Tuning a minibinder against a single-stranded DNA-binding protein

Target, a Bacteroidota single-stranded DNA-binding protein, possibly one domain of it: MNSMRNRVQLIGHLGRDPECLEIGDRKLVKFSLATDQKFKNAEGEWETITTWHHVVAWGKIASQMEKVLTKGSEIMLEGKISNRSYEDKNGQKRYVSEIEVRDFMLIGYSRA

Starting binder, 80 residues: GLPPEWFAYVRDERGRERRIAESSDLFEAARRAYDYVRRNYSEEEIKRMVFRQESRNGEAEVPLPEMMRNYELKLRLRAQ

The two are predicted to dock like this:
């Protein structure tokens, strides 16, 4: 069990509906998660930095996420960072950084 | 163990906020918050309150009834 060696926890929201796929017999769910950090700038005004994370889930947890997640869902999740590469159609090497979900909870819904 | 990084709060209709749980683990903070609300507030009070959970890596704010319902949903989904 390597949970503590590669573990990330986030609270954030979905900017659009997740992409749900079946690959072979396995369910795959993909989405972008926005995490916001508030800070006070030099003028004393509050600002927000938004970071977008690529999130993937497989199998049973993907099926659970498909049932409950939509655009505007506020969620908490735990996962691991997965960095991988692949070769595109043109033979160019591409790099992808993803968070593979281990666990999640819908917190609420904030669709704008 | 790490110091607490996740903090859960409830806020009443007057805007008074109380920290009700904290943990170095996101889901433990949520569990502790759920348990605290169940022990300390009636359904009528819950209907008028807001839940907030935060850390450096983000925050969420939702009506407290919604958080309570969604935590119970999580328990049902894990049972499947």
């Amino acid at each position: 069990m390597n949970s503590m060696r590669n573990r990330v926890q986030l609270i954030g929201h979905l900017g659009r509906d997740p992409e749900c796929l079946e690959i072979g017999d396995r369910k795959l769910v993909k989405f972008s998660l926005a995490t916001d950090q508030k800070f006070k700038n030099a003028e004393g005004e509050w600002e927000t930095i938004t970071t977008w994370h690529h999130v993937v889930a497989w199998g049973k947890i993907a099926s659970q996420m498909e049932k409950v997640l939509t655009k505007g869902s506020e969620i908490m999740l735990e996962g691991k960072i997965s960095n991988r590469s692949y070769e595109d159609k043109n033979g160019q090497k591409r790099y992808v950084s993803e968070i593979e979900v281990r666990d999640f909870m819908l917190i609420g819904y904030s669709r704008a | 163990g790490l110091p607490p990084e996740w903090f859960a709060y409830v806020r009443d209709e007057r805007g008074r906020e109380r920290r009700i749980a904290e943990s170095s683990d996101l889901f433990e903070a949520a569990r502790r918050a759920y348990d605290y609300v169940r022990r300390n507030y009636s359904e009528e009070e819950i209907k008028r309150m807001v839940f907030r959970q935060e850390s450096r890596n983000g925050e969420a704010e939702v009506p407290l009834p919604e958080m309570m319902r969604n935590y119970e949903l999580k328990l049902r989904l894990r049972a499947q």

The site lies mostly on the target's strands, where hydrophobic Ile11, Met76 and Met105 to Ile107 sit among polar Gln9, Glu78 and Asp103. A loop bearing Arg7 and a helical stretch bearing Gln64 flank them. All structures and binding outcomes here come from prediction, and none is measured. Each mutant is made from, and compared with, the best binder so far, called the parent.

The first swap is leucine 77 to valine, in the binder's third helix. The leucine rests against target Gln64 and makes a backbone hydrogen bond to it. The binder with valine is predicted to match the parent. Val77 only grazes Gln64, which suggests that close contact here is dispensable. The parent stays.

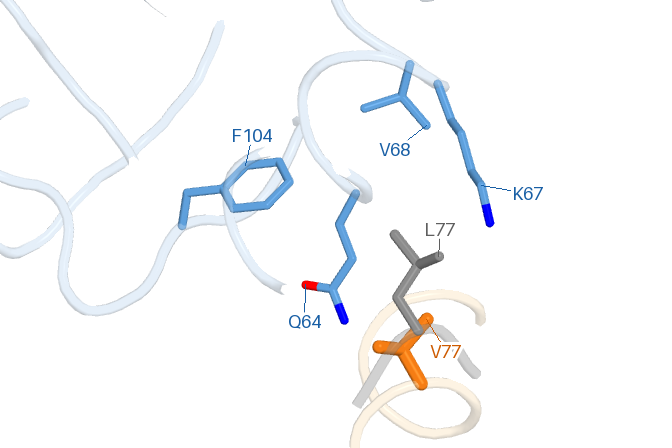
Leucine 77 to valine near target Gln64, Lys67 and Val68, with the old side chain gray, the new one orange and target residues blue. These views use one predicted model apiece and draw its polar contacts as dashes; some don't hold up in repeat predictions, and the text doesn't count them.

Next, phenylalanine 27 goes to isoleucine and leucine 77 to glutamate. Phe27, in the first helix, lies against target Met76, Leu77, Glu78, Asp103 and Phe104, while the binder's Leu77 meets target Gln64. Here is the prediction for this mutant: it binds far worse. No reliable pose emerges, so there are no contacts to read. Beta-branched isoleucine may fit poorly, or the new charge may be unwelcome, but the two cannot be separated. Both are dropped.

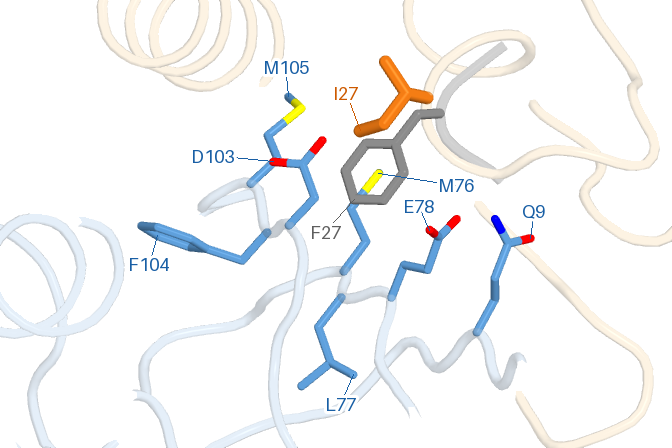
Phenylalanine 27 to isoleucine, laid onto the parent's pose, near target Met76, Glu78, Asp103 and Phe104.

Glutamate 66 to aspartate shortens a third-helix residue that lies against target Gly108 and hydrogen-bonds to the backbone of Tyr109. With this swap, the binder is expected to bind about as strongly. Asp66 gives up both interactions and just brushes target Ile107, so they probably contribute little. The parent is kept.

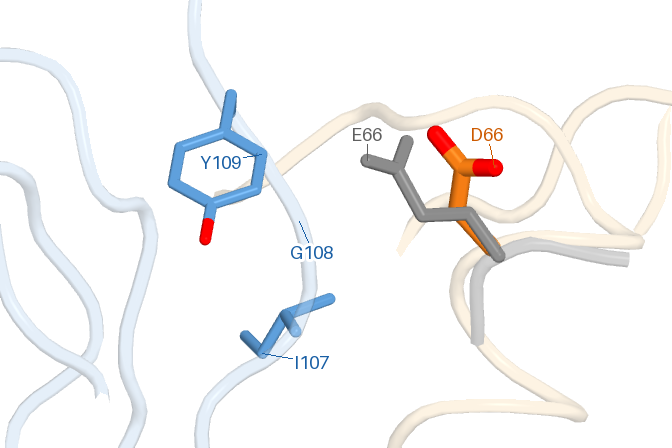
Glutamate 66 to aspartate beside target Ile107, Gly108 and Tyr109.

Aspartate 25 to histidine changes a loop residue that forms a salt bridge with target Arg7 and a hydrogen bond with Gln9, but sits near the like charge of Glu78. The histidine binder is predicted to be level with the parent. His25 makes only glancing contact with Arg7 and Gln9. Relief from repulsion may offset the lost bonds. Asp25 stays.

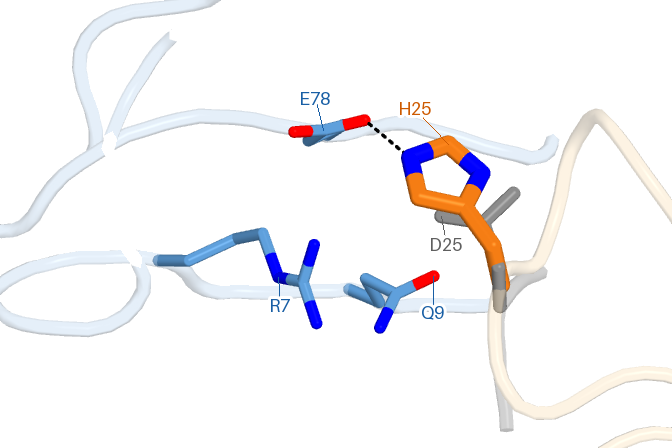
Aspartate 25 to histidine among target Arg7, Gln9 and Glu78.

Alanine 60 to asparagine puts a polar group on the fourth strand, where the alanine touches target Ile107. The forecast for this mutant is about the same binding. Asn60 skims target Glu74 and Ile107, and binder Val62 loses its own contact with Ile107. The position seems to have some room, though the amide finds no bond. The parent stands.

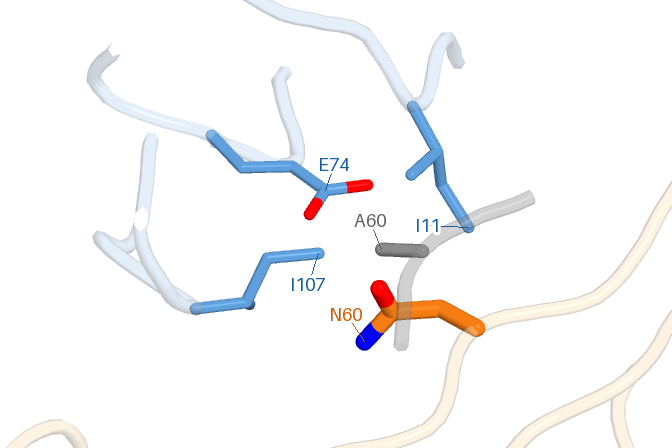
Alanine 60 to asparagine near target Ile11, Glu74 and Ile107.

Arginine 78 to methionine removes a third-helix charge that pairs with target Asp103. So edited, the binder is predicted to hold the target about as firmly. Met78 has no lasting contact. Binder Lys74 still pairs with Asp103, which may make the arginine's bridge redundant. The swap is not kept.

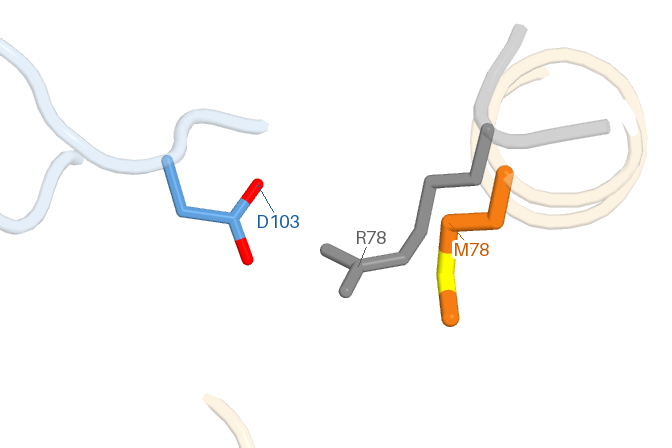
Arginine 78 to methionine opposite target Asp103.

Asparagine 57 to leucine alters a loop residue that only grazes target Thr35. The leucine binder performs like the parent in the prediction. Leu57 brushes target Asp36 instead, apparently finding no hydrophobic surface to bury itself against. Asn57 remains.

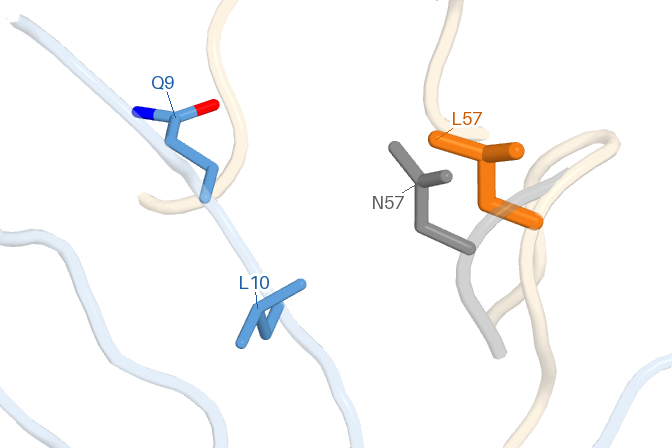
Asparagine 57 to leucine, shown with target Gln9 and Leu10.

Aspartate 25 to serine comes together with leucine 77 to tyrosine. The aspartate bonds to target Arg7 and Gln9, and the leucine meets Gln64. For this mutant the prediction is weaker binding. Ser25 scarcely reaches its partners, and Tyr77 lies against Gln64 without the backbone hydrogen bond. Binder Ala30 and Glu66 also lose their contacts. Similar losses were tolerated singly, so they may add up, or the bulky ring may shift the helix. Neither swap can be blamed alone, and both are discarded.

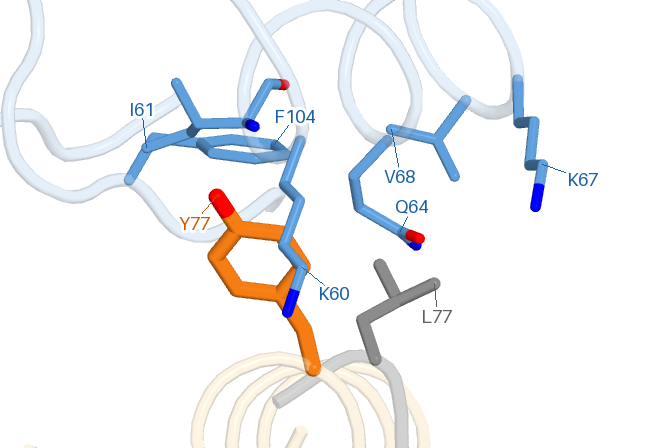
Leucine 77 to tyrosine near target Lys60, Gln64, Lys67 and Val68.

Another pair is leucine 26 to isoleucine and methionine 67 to phenylalanine. Leu26, in the first helix, touches target Gln9, Ile11 and Met76, and its backbone hydrogen-bonds to Gln9. Met67, in the third helix, only skims target Met105 and Ile107. With these swaps, the binder is expected to bind more strongly. Ile26 keeps its contacts except Ile11, while Phe67 settles against Met105. A rigid ring on methionine's nonpolar side chain is a plausible source of the gain, but neither swap is tested alone. Both go into the new parent.

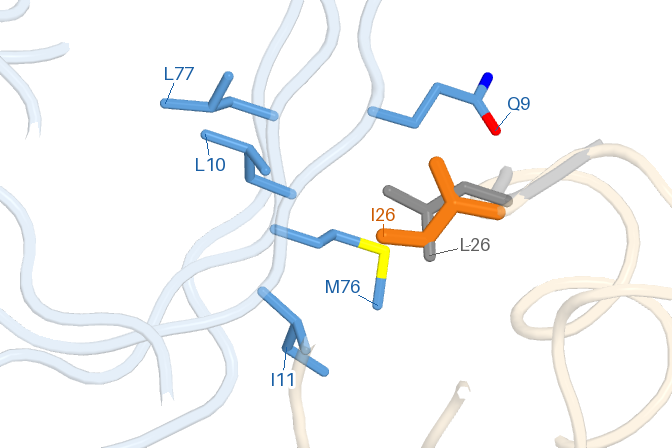
Leucine 26 to isoleucine near target Gln9, Ile11 and Met76.

Isoleucine 26 to methionine revisits that position, where the isoleucine touches target Gln9 and Met76 and holds the backbone bond. The methionine binder is predicted to equal the parent. Met26 keeps all this and also reaches target Leu10, Ile11 and Leu77, while binder Glu59 loses a salt bridge to target Lys38. That loss, or the cost of ordering a flexible chain, may cancel the wider contact. Ile26 stays.

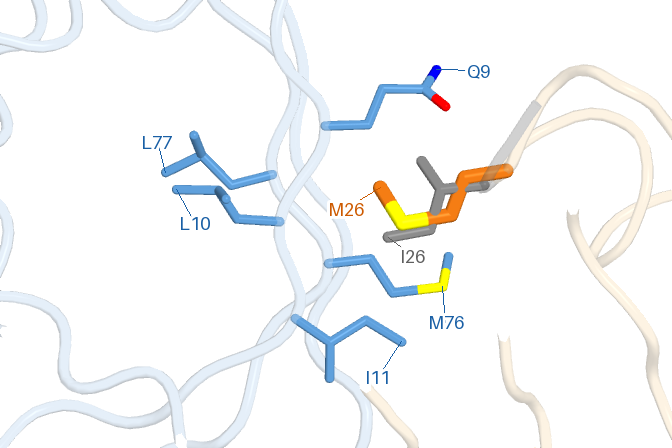
Isoleucine 26 to methionine near target Gln9, Leu10, Ile11, Met76 and Leu77.

Arginine 56 to histidine changes a loop residue in faint contact with target Gln37. The computed verdict is about the same binding. His56 touches Gln37 just as lightly, so the arginine's charge seems to do little here. The parent is retained.

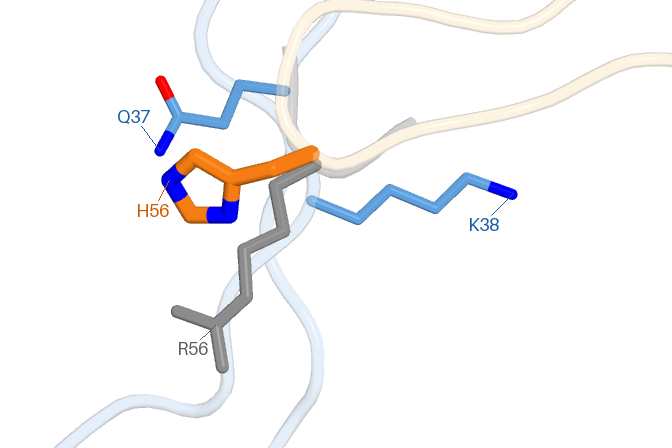
Arginine 56 to histidine near target Gln37 and Lys38.

Glutamate 66 to valine replaces the side chain that meets target Gly108 and the Tyr109 backbone. With valine, the binder should, by prediction, bind about as strongly. Val66 grazes target Ile107 and Gly108 and cannot make the hydrogen bond. As with aspartate, the loss appears harmless. Glu66 remains.

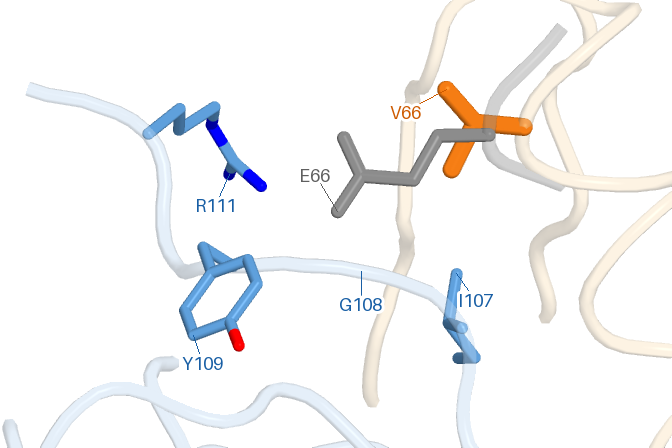
Glutamate 66 to valine beside target Ile107, Gly108 and Tyr109.

Glutamine 53 to isoleucine falls on the third strand, where the glutamine rests against target Ile11. The binder with isoleucine is predicted to outbind the parent. Ile53 touches the same residue, so the likely gain is in chemistry: a hydrocarbon replaces a polar amide against a hydrophobic partner. Beta-branched residues also suit strands. This mutant becomes the parent.

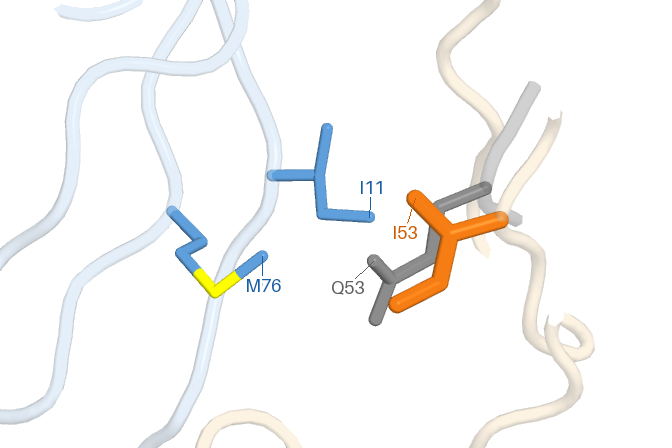
Glutamine 53 to isoleucine near target Ile11 and Met76.

Arginine 56 to alanine trims away the loop side chain that brushes target Gln37. The prediction here is essentially unchanged binding. Ala56 makes no persistent contact, which agrees with the histidine mutant in suggesting that this position contributes little. The parent stays.

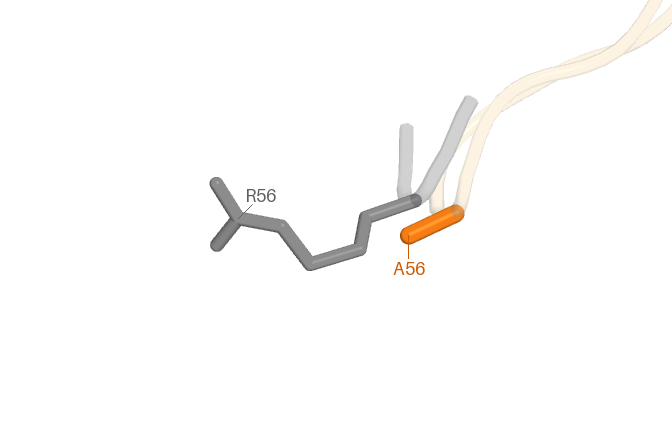
Arginine 56 to alanine, with no target residue near enough to draw.

Aspartate 25 to glutamate is combined with glutamate 66 to alanine. Asp25 bonds to target Arg7 and Gln9, and Glu66 meets Gly108 and the Tyr109 backbone. Edited this way, the binder is expected to bind about as well. Glu25 keeps the salt bridge and leans on Arg7 but drops the Gln9 bond, while Ala66 loses touch with the target. Both positions again look tolerant. Neither swap is kept.

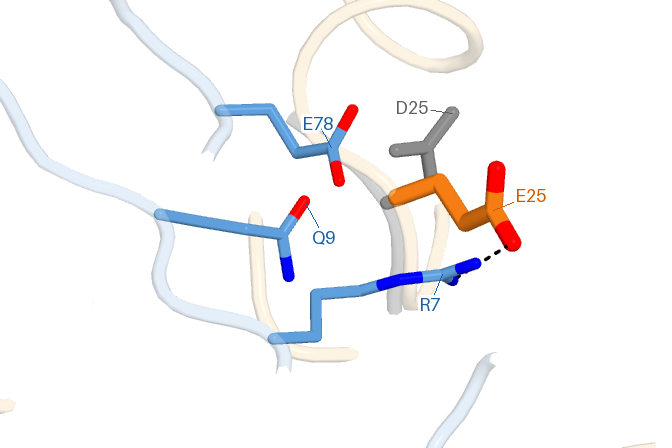
Aspartate 25 to glutamate among target Arg7, Gln9 and Glu78.

Leucine 2 to histidine alters the binder's N-terminal loop, where the leucine grazes target Met4. The histidine binder is predicted to match the parent. His2 sits more closely against Met4, but contact between two chain ends, probably mobile, may be worth little. Leu2 stays.

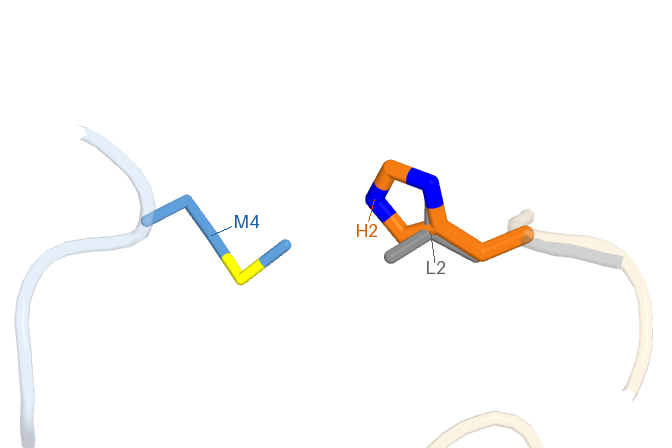
Leucine 2 to histidine beside target Met4.

Phenylalanine 27 to leucine shrinks the first-helix residue that lies against target Met76, Leu77, Glu78, Asp103 and Phe104. For this mutant the prediction is stronger binding. Leu27 keeps Met76, Asp103 and Phe104, leaves Leu77 and Glu78, and adds Met105. Nearby, the backbone of binder Ser24 gains a hydrogen bond to target Gln9, while binder Trp6 and Asp25 lose theirs, and Ile53 moves from target Ile11 to Met76. The smaller side chain may let the surfaces seat better. Leucine also suits a helix better than isoleucine, though the earlier isoleucine mutant carried a second swap. Leu27 is carried forward.

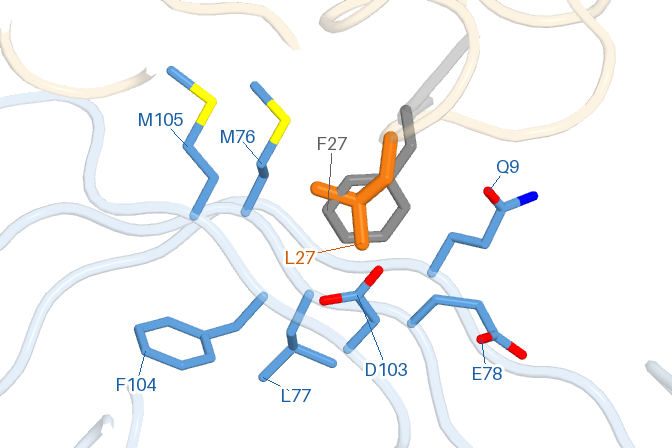
Phenylalanine 27 to leucine near target Met76, Asp103, Phe104 and Met105.

Serine 24 to lysine changes the loop residue whose backbone now bonds to target Gln9. With lysine, the binder is expected to bind about as strongly. The bond survives, as a main-chain bond can, and Lys24 brings a like charge near target Arg7 at no evident cost. The parent is kept.

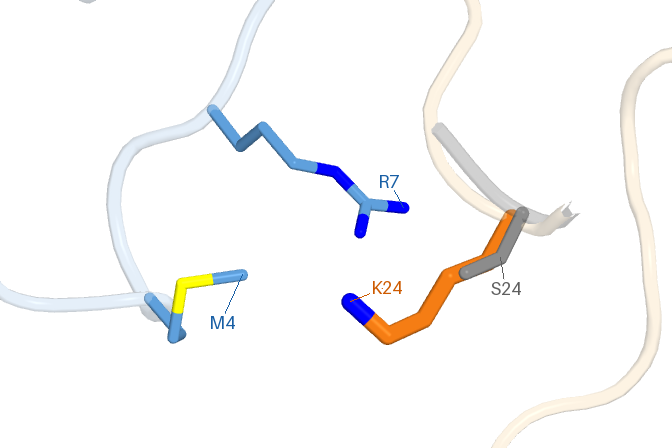
Serine 24 to lysine near target Met4 and Arg7.

Glutamate 5 to tyrosine changes a first-strand residue in slight contact with target Gln9. The tyrosine binder is predicted to be on a par with the parent. Tyr5 finds no stable partner, so its ring probably adds nothing to the interface. Glu5 stays.

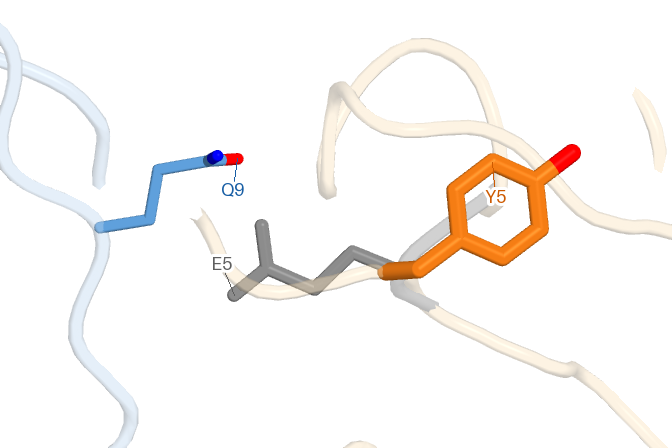
Glutamate 5 to tyrosine near target Gln9.

The best design overall carries Ile26, Leu27, Ile53 and Phe67. It is predicted to bind far better than the starting binder, with a confidently modelled interface.

Final binder: GLPPEWFAYVRDERGRERRIAESSDILEAARRAYDYVRRNYSEEEIKRMVFRIESRNGEAEVPLPEFMRNYELKLRLRAQ

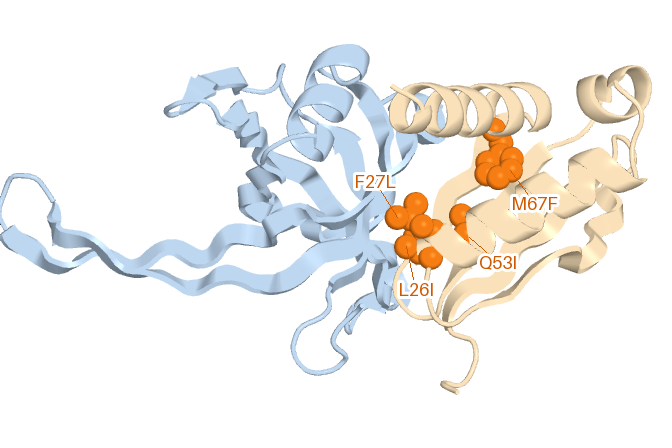
The whole final complex, with the target pale blue, the binder pale orange and side chains that differ from the start as orange spheres.

The predictions favor a well-fitted hydrophobic cover over the target's Ile11, Met76, Met105 and Ile107. On the binder, that means medium aliphatic side chains at 26, 27 and 53: isoleucine or methionine at 26, leucine over phenylalanine at 27, and isoleucine over glutamine at 53. Phe67, which arrived together with Ile26, joins Tyr71 against target Met105. Binder Trp6 and Val62, both untested, cover target Ile11 and Ile107 respectively.

Polar contacts surround this core. The binder's backbone at 24 and 26 bonds to target Gln9, and binder Asn70 and Lys74, also untested, bond to the backbones of target Ile107 and Phe104, with Lys74 also pairing with Asp103. The salt bridges from binder positions 25 and 78 and the hydrogen bond from 66 each appear dispensable, and the swaps tried at 2, 5, 24, 56, 57 and 60 bring no predicted gain.

The predictions disfavor Ile27 with Glu77 most strongly, and also Ser25 with Tyr77. Both pairs put a charged or bulky group at binder position 77, so leucine or valine is the cautious choice there, although that position's share of the blame is unresolved. Against this target, the computed gains go with better-matched nonpolar side chains at the center rather than with extra contacts at the rim.